The target is an antitoxin Xre/MbcA/ParS-like toxin-binding domain-containing protein from the unclassified Parcubacteria group.

Target sequence: MCEIEGGPPRSPEQVEFLTRITNCLSGTYNSKGILEWFFRAREELKGKSPADILFANSDWKPENPEPQLILQLAQSLCGPGDST

Starting nanobody, numbered sequentially along the chain: QVQLVESGGGVVQPGRSLRLSCAASGSDFEIFEMGWYRQAPGKQRELVASIRSLRGRTNYADSVKGRFTISRDNSKNTMYLQMNSLKPEDTAVYYCYALVLPSEAISPGKVEQYWGQGTQVTVSS

Predicted complex (target, then binder):
Amino acid sequence: MCEIEGGPPRSPEQVEFLTRITNCLSGTYNSKGILEWFFRAREELKGKSPADILFANSDWKPENPEPQLILQLAQSLCGPGDST
Amino acid sequence: QVQLVESGGGVVQPGRSLRLSCAASGSDFEIFEMGWYRQAPGKQRELVASIRSLRGRTNYADSVKGRFTISRDNSKNTMYLQMNSLKPEDTAVYYCYALVLPSEAISPGKVEQYWGQGTQVTVSS
């Protein structure tokens, strides 16, 4: 059972996941471009944007299929692997 | 970094209105979303209303829909909550929330979420 600290809407795991995505985008986009990237509709997401999935509610998990697809889209821009 | 400052709370009679404000300030940052949450004594913090930074989409809890309106003034990085037809069950501490990406001169910061310190709204006769 996930513990929600600091209150909704985002868990620490969700914030870390979002940061992984933004880190991958930062090699190509400035912060404003990163923001706009999240709001673009994607064919891979059946016409939804990353924002539609990640900002629509707070009950998604990083390991869910759609969040993973979003990460994969971002990873095409950051080169080899995660920056862990 | 980013600070959120709420204002506009107070004590009002049922049926009256209040307008809450939340100003976001700090170094360069981009806001993904902002919102208002509230917490009554003994209850969990709950979403009241939220607004996305692009395309202006708003979201409201069913209990406030039609009575509350969220809006943003992008020129001031300020969010507002117009609360009409207030009821005793609206009594709570209201918190401003923002999900942001702080910008640095060399690289973007981490995605971070910020809360204000809260402003009390009390609706009682």
């Amino acid at each position: 059972m996930c513990e929600i600290e600091g209150g909704p809407p985002r868990s620490p795991e969700q914030v870390e996941f979002l940061t992984r995505i933004t880190n991958c985008l930062s090699g190509t986009y400035n912060s404003k471009g990163i923001l706009e990237w999240f709001f673009r509709a994607r064919e891979e997401l059946k016409g939804k944007s990353p924002a539609d999935i990640l900002f629509a509610n707070s009950d998604w998990k990083p390991e869910n299929p759609e969040p993973q697809l979003i990460l994969q889209l971002a990873q095409s821009l950051c080169g080899p692997g995660d920056s862990t | 970094q980013v600070q959120l400052v709420e204002s506009g709370g107070g004590v009002v009679q049922p049926g009256r209105s209040l307008r809450l404000s939340c100003a976001a300030s700090g170094s360069d940052f981009e806001i993904f979303e902002m919102g208002w949450y509230r917490q009554a004594p003994g209850k969990q913090r709950e979403l009241v209303a939220s607004i996305r930074s692009l395309r202006g989409r708003t979201n409201y809890a069913d209990s406030v829909k039609g009575r509350f309106t969220i809006s943003r003034d992008n020129s001031k990085n300020t969010m507002y909550l117009q609360m009409n037809s207030l009821k005793p069950e609206d009594t709570a501490v209201y918190y401003c929330y923002a999900l942001v990406l702080p910008s640095e001169a060399i690289s973007p910061g981490k995605v971070e979420q910020y809360w204000g310190q809260g402003t009390q709204v009390t609706v009682s006769s």

All structures and binding outcomes described here are computed predictions, and none comes from an experiment.

## Trial 1: L101D

What happens when L101D puts an acid into the nanobody's CDR3? The variant outperforms the starting design in silico and becomes the parent sequence. The leucine lies against target T22, S31 and I34, whereas the aspartate hydrogen-bonds to S31. Binder F32 now reaches T22 and I34, so the gain may come from adding a polar bond while another residue covers that surface.

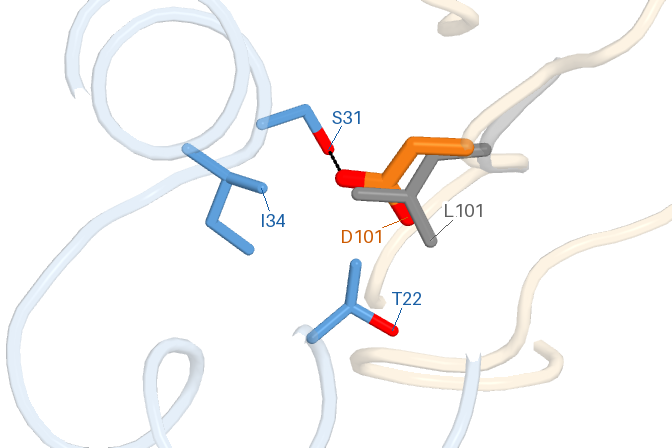
L101D near target T22, S31 and I34, with the old side chain gray, the new one orange and target residues blue. In every panel, a dashed line is a polar contact in that particular model; some don't hold up in repeat predictions, and the text doesn't count them.

## Trial 2: E33L, R55S and D101L

How does the design respond to E33L in CDR1, R55S in CDR2 and the reversal D101L? Together they outperform the parent sequence in silico, and all three are carried forward.

Position 33 gives up a salt bridge with target R10 and a hydrogen bond to the A56 backbone for nonpolar contact with target F55. Binder S55 rests against target F39, whose backbone the arginine had bonded to, and L101 returns to target T22, S31 and I34. Greater hydrophobic burial may explain the gain, but this trial cannot apportion the credit.

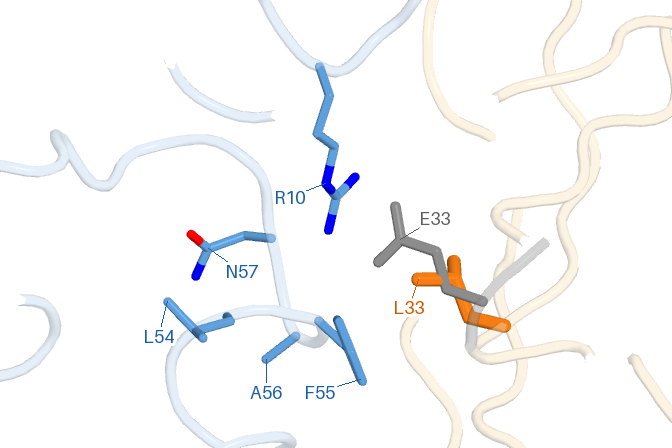
E33L with target R10, F55 and A56.

## Trial 3: Q113R

What does Q113R do in CDR3? It underperforms the parent sequence in silico by a wide margin and is dropped. The glutamine hydrogen-bonds to the backbone of target R10 and touches R10 and V15. The variant yields no reliable bound structure, so its contacts are unknown, but a longer, positive side chain could be both crowded and repelled beside R10.

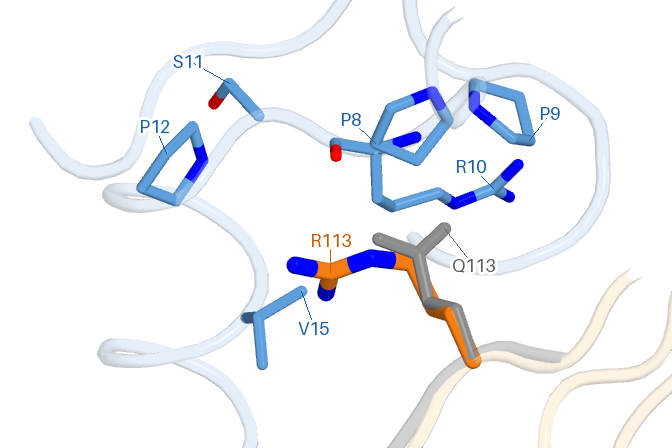
Q113R laid onto the parent's pose, near target P9, R10 and V15.

## Trial 4: L54I

Does the branching of a CDR2 side chain matter, as in L54I? The variant roughly matches the parent sequence in silico, and leucine stays. Both residues lie against target L35, E36 and F39. This patch of helix seems to accept either shape of a medium-sized aliphatic group.

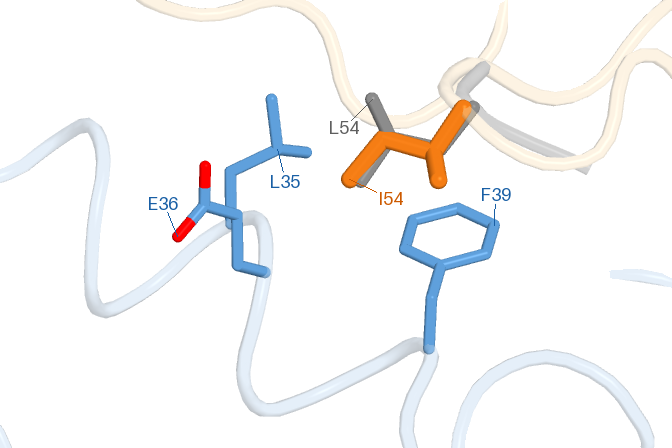
L54I beside target L35, E36 and F39.

## Trial 5: Q113W

How does an aromatic ring fare in CDR3 with Q113W? In silico it greatly underperforms the parent sequence, which keeps its glutamine. As with arginine, the complex cannot be modelled with confidence. Tryptophan is uncharged, so repulsion cannot account for both results. The shared cause may be excess bulk, or loss of the amide that bonds to the backbone of target R10.

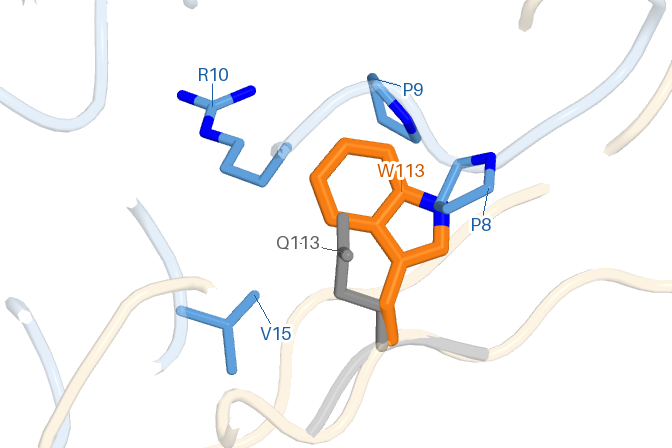
Q113W placed on the parent's pose, near target P9, R10 and V15.

## Trial 6: Y97F

What follows when Y97F removes a hydroxyl at the base of CDR3? The variant performs on a par with the parent sequence in silico and is not adopted. Either ring sits against target P9, a common pairing of an aromatic face with proline. The hydroxyl appears to add little.

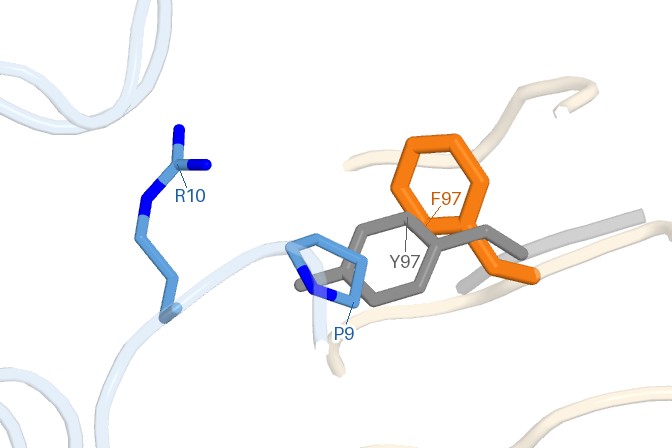
Y97F next to target P9 and R10.

## Trial 7: P102L

What is the effect of P102L, further along CDR3? This substitution outperforms the parent sequence in silico and is carried forward. Neither proline nor leucine touches the target consistently, and elsewhere binder E30 loses contact with target L35, so the contacts do not explain the gain. Removing proline's backbone constraint might let the loop settle differently.

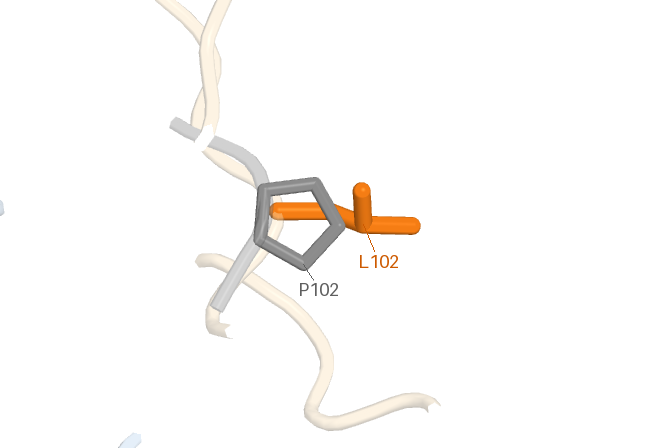
P102L, with no target residue close enough to be drawn.

## Trial 8: L33F, L54F and L99F

What if L33F, L54F and L99F put a phenylalanine into each CDR? The combination heavily underperforms the parent sequence in silico and is set aside.

Binder F33 still meets target F55, and F99 still meets target L18 and F55. Binder F54 keeps target E36 and F39 but loses L35. Nearby, binder R52 no longer lies against target F55 and A56, and binder S55 leaves F39. The larger rings may displace their neighbors, though no single substitution can be blamed.

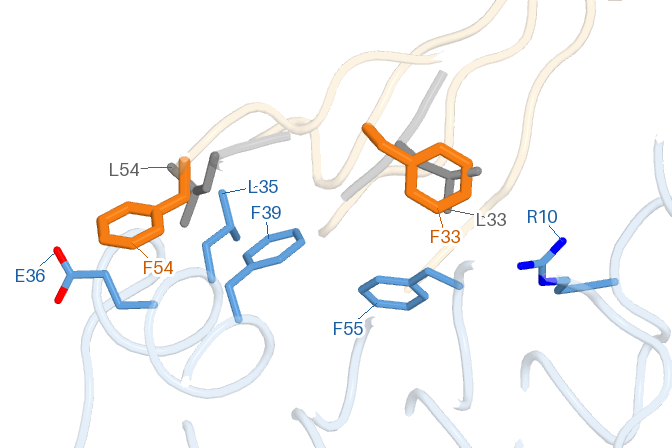
L54F and L33F with target L35, E36, F39 and F55.

## Trial 9: R52Y, S55T and R57Q

How does CDR2 take R52Y, S55T and R57Q together? The result underperforms the parent sequence in silico, so none is kept.

Both arginines form salt bridges with target D52, and the variant has neither. Y52 still touches target F39 and F55 and hydrogen-bonds to the A56 backbone, T55 meets F39 as serine does, and Q57 makes no lasting contact. Losing the charge pairing is a plausible cause, although the substitutions are not separated here.

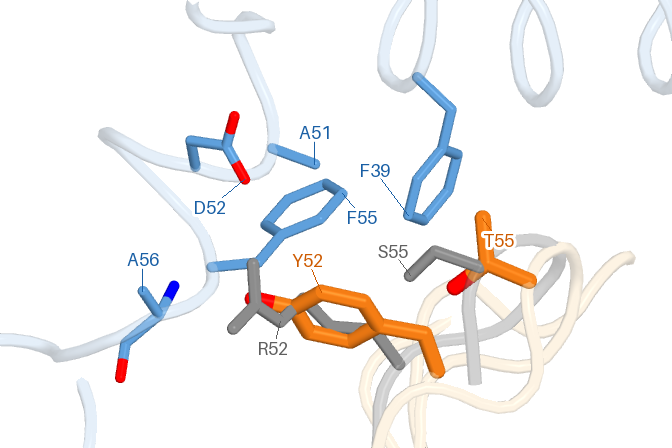
R52Y and S55T near target F39, D52, F55 and A56.

## Trial 10: Y97R

What comes of placing a positive charge at the base of CDR3 with Y97R? The variant underperforms sharply in silico, and the parent sequence stands. In this parent the tyrosine only grazes target R10. Arginine reaches target P9 but brings its charge close to R10. Since neutral phenylalanine is tolerated here, repulsion is a likely explanation.

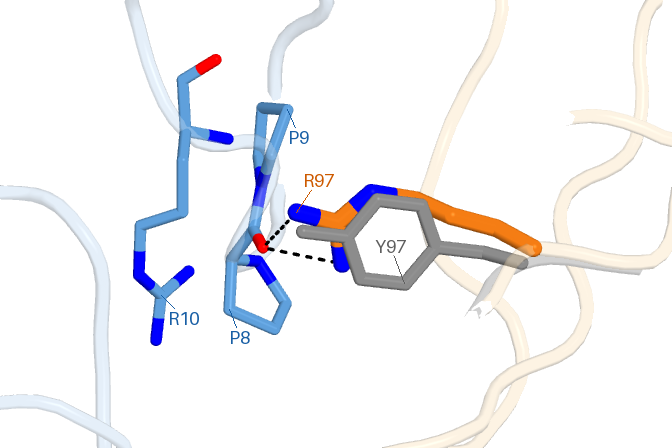
Y97R beside target P8, P9 and R10.

## Trial 11: F32W

How does enlarging a CDR1 ring through F32W turn out? It underperforms the parent sequence severely in silico and is discarded. Phenylalanine nestles against target L35, F38 and F55. Tryptophan keeps these and extends to target T22 and I34, while binder V111 loses T22 and binder E30 loses target S31. The wider ring may disturb the surrounding fit, so touching more of the target need not improve predicted binding.

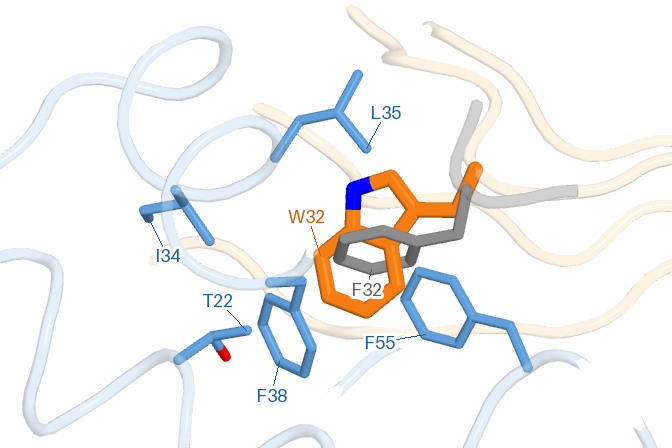
F32W among target T22, I34, L35, F38 and F55.

## Trial 12: S53N

Does S53N in CDR2 change anything? In silico the variant is about level with the parent sequence, which retains serine. The serine only brushes target L35 and F39, while asparagine makes fuller contact with L35. A polar amide probably gains little from meeting a nonpolar side chain.

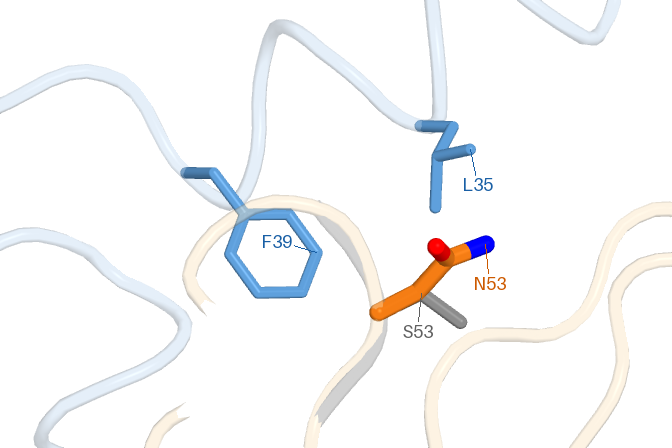
S53N near target L35 and F39.

## Trial 13: R52Y

What does R52Y do by itself? It underperforms the parent sequence in silico, and arginine remains. Binder R52 lies along target F39, F55 and A56 and pairs with target D52. Tyrosine keeps the aromatic contacts and bonds to the A56 backbone, but the salt bridge disappears and binder S55 loses F39. Arginine seems to suit this site because it offers both a long stem for packing and a charged tip.

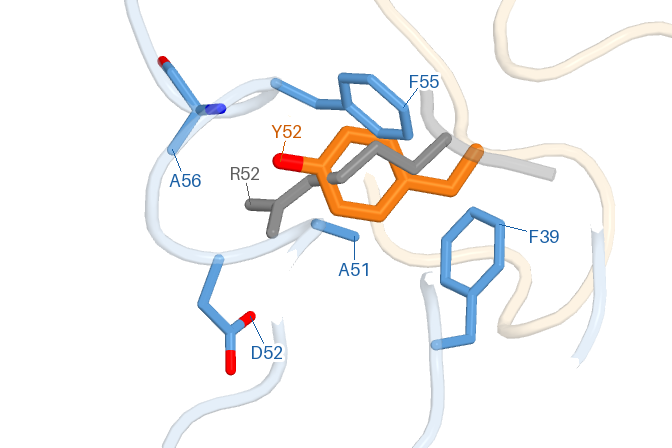
R52Y with target F39, D52, F55 and A56.

## Trial 14: L54A

What happens when L54A trims this CDR2 side chain to a methyl group? The trimmed variant underperforms in silico, leaving the parent sequence unchanged. Leucine spans target L35, E36 and F39, but alanine reaches only F39. Given that isoleucine keeps the whole patch and performs like leucine, the position appears to need enough nonpolar bulk to cover it.

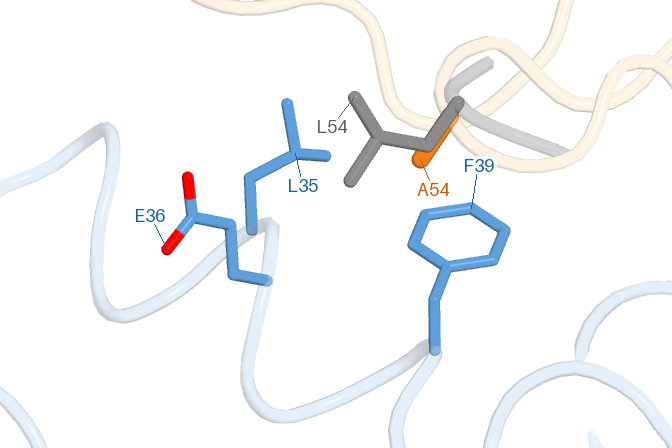
L54A opposite target L35, E36 and F39.

## Trial 15: L33E

How does L33E, which restores the original CDR1 residue, compare? By a large margin, it underperforms the parent sequence in silico and is not retained. Glutamate recovers the salt bridge with target R10 but gives up leucine's contact with target F55. Binder L99 also loses target L18, and binder R52 loses target A56.

This isolates one substitution from trial 2 and supports leucine's value in the present background. The salt bridge apparently cannot repay the lost packing and the cost of a charge beside a hydrophobic patch.

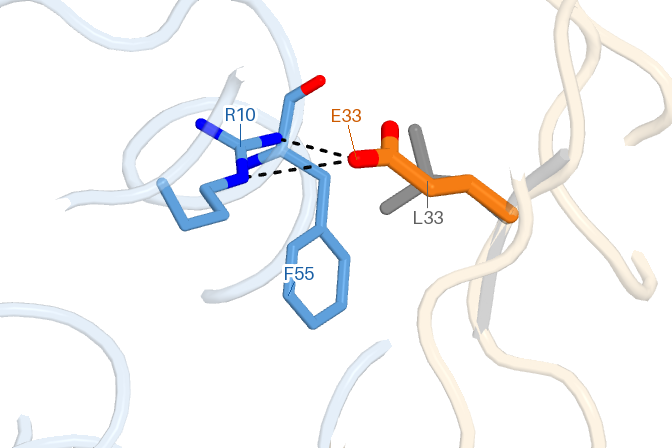
L33E with target R10 and F55.

## Trial 16: I31N, L99Y and Q113R

What results from combining I31N in CDR1 with L99Y and Q113R in CDR3? The trio strongly underperforms the parent sequence in silico and is dropped.

In the parent, binder I31 just skims target L35, L99 rests against target L18 and F55, and Q113 bonds to the target R10 backbone and touches V15. No dependable binding arrangement emerges for the variant. Q113R alone has a similar effect in trial 3, so little can be concluded about the other two substitutions.

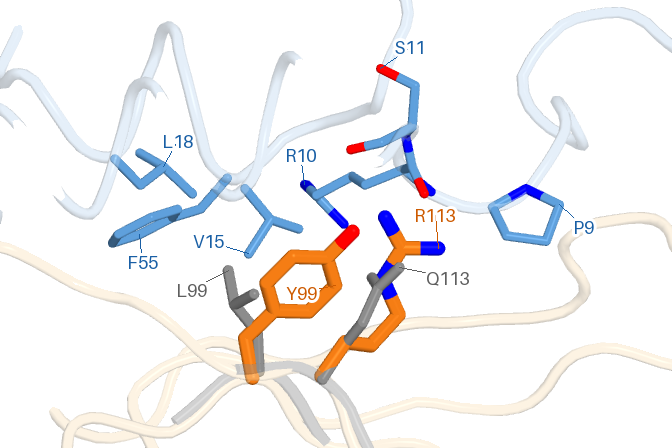
Q113R and L99Y overlaid on the parent's pose, near target R10, V15, L18 and F55.

## Trial 17: S53E

How does an acid fare in CDR2 with S53E? The variant underperforms the parent sequence in silico, so serine stays. Where serine only grazes target L35 and F39, glutamate lies against L35 without gaining a charged partner. Neutral asparagine makes that contact at no evident cost, which suggests that the trouble is a charge next to a nonpolar surface.

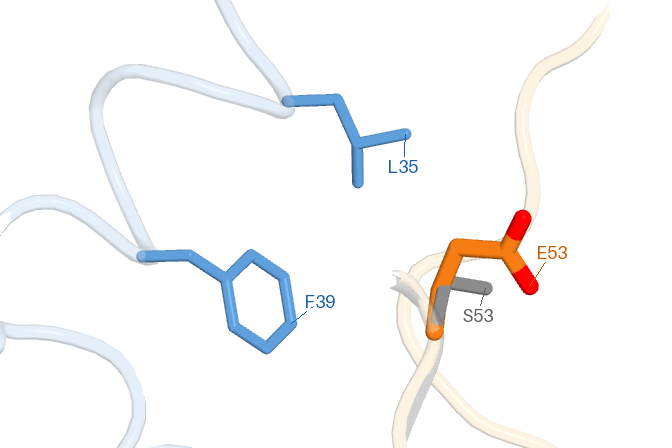
S53E beside target L35 and F39.

## The resulting design

The best design overall comes from trial 7 and differs from the start by E33L, R55S and P102L. It far outperforms the starting nanobody in silico, and its interface is predicted with confidence.

Final sequence: QVQLVESGGGVVQPGRSLRLSCAASGSDFEIFLMGWYRQAPGKQRELVASIRSLSGRTNYADSVKGRFTISRDNSKNTMYLQMNSLKPEDTAVYYCYALVLLSEAISPGKVEQYWGQGTQVTVSS

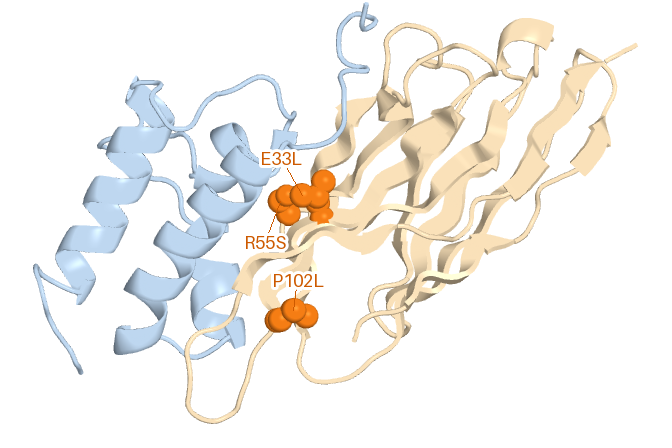
The whole final complex, with the target pale blue, the binder pale orange and side chains that differ from the start shown as orange spheres.

## What the target asks of a binder

The predictions favor well-fitted nonpolar side chains over the target's helices. Binder F32 covers target L35, F38 and F55, with L33 and L99 also meeting F55. Binder position 54 suits leucine or isoleucine against target L35, E36 and F39. Binder V111, never varied, lies along target V15, L18, T19 and T22. Position 101 is less settled, since the final design has leucine but aspartate does better in the starting background. Leucine is favored over proline at 102, for reasons the contacts leave open.

Polar groups are favored where they have a specific partner: arginine at binder 52 pairs with target D52, as does R57, and glutamine at 113 bonds to the target R10 backbone. Binder 97 accepts tyrosine or phenylalanine near target P9, which framework Y37 and W115 also contact, and binder 53 accepts a small neutral residue.

The models disfavor arginine at binder 97 or 113, close to target R10, and glutamate at binder 33 or 53, beside the hydrophobic surface. They also disfavor tryptophan at 32 or 113, tyrosine at 52, alanine at 54, and phenylalanine at 33, 54 and 99 together. On this target, an added contact or salt bridge does not by itself ensure better predicted binding.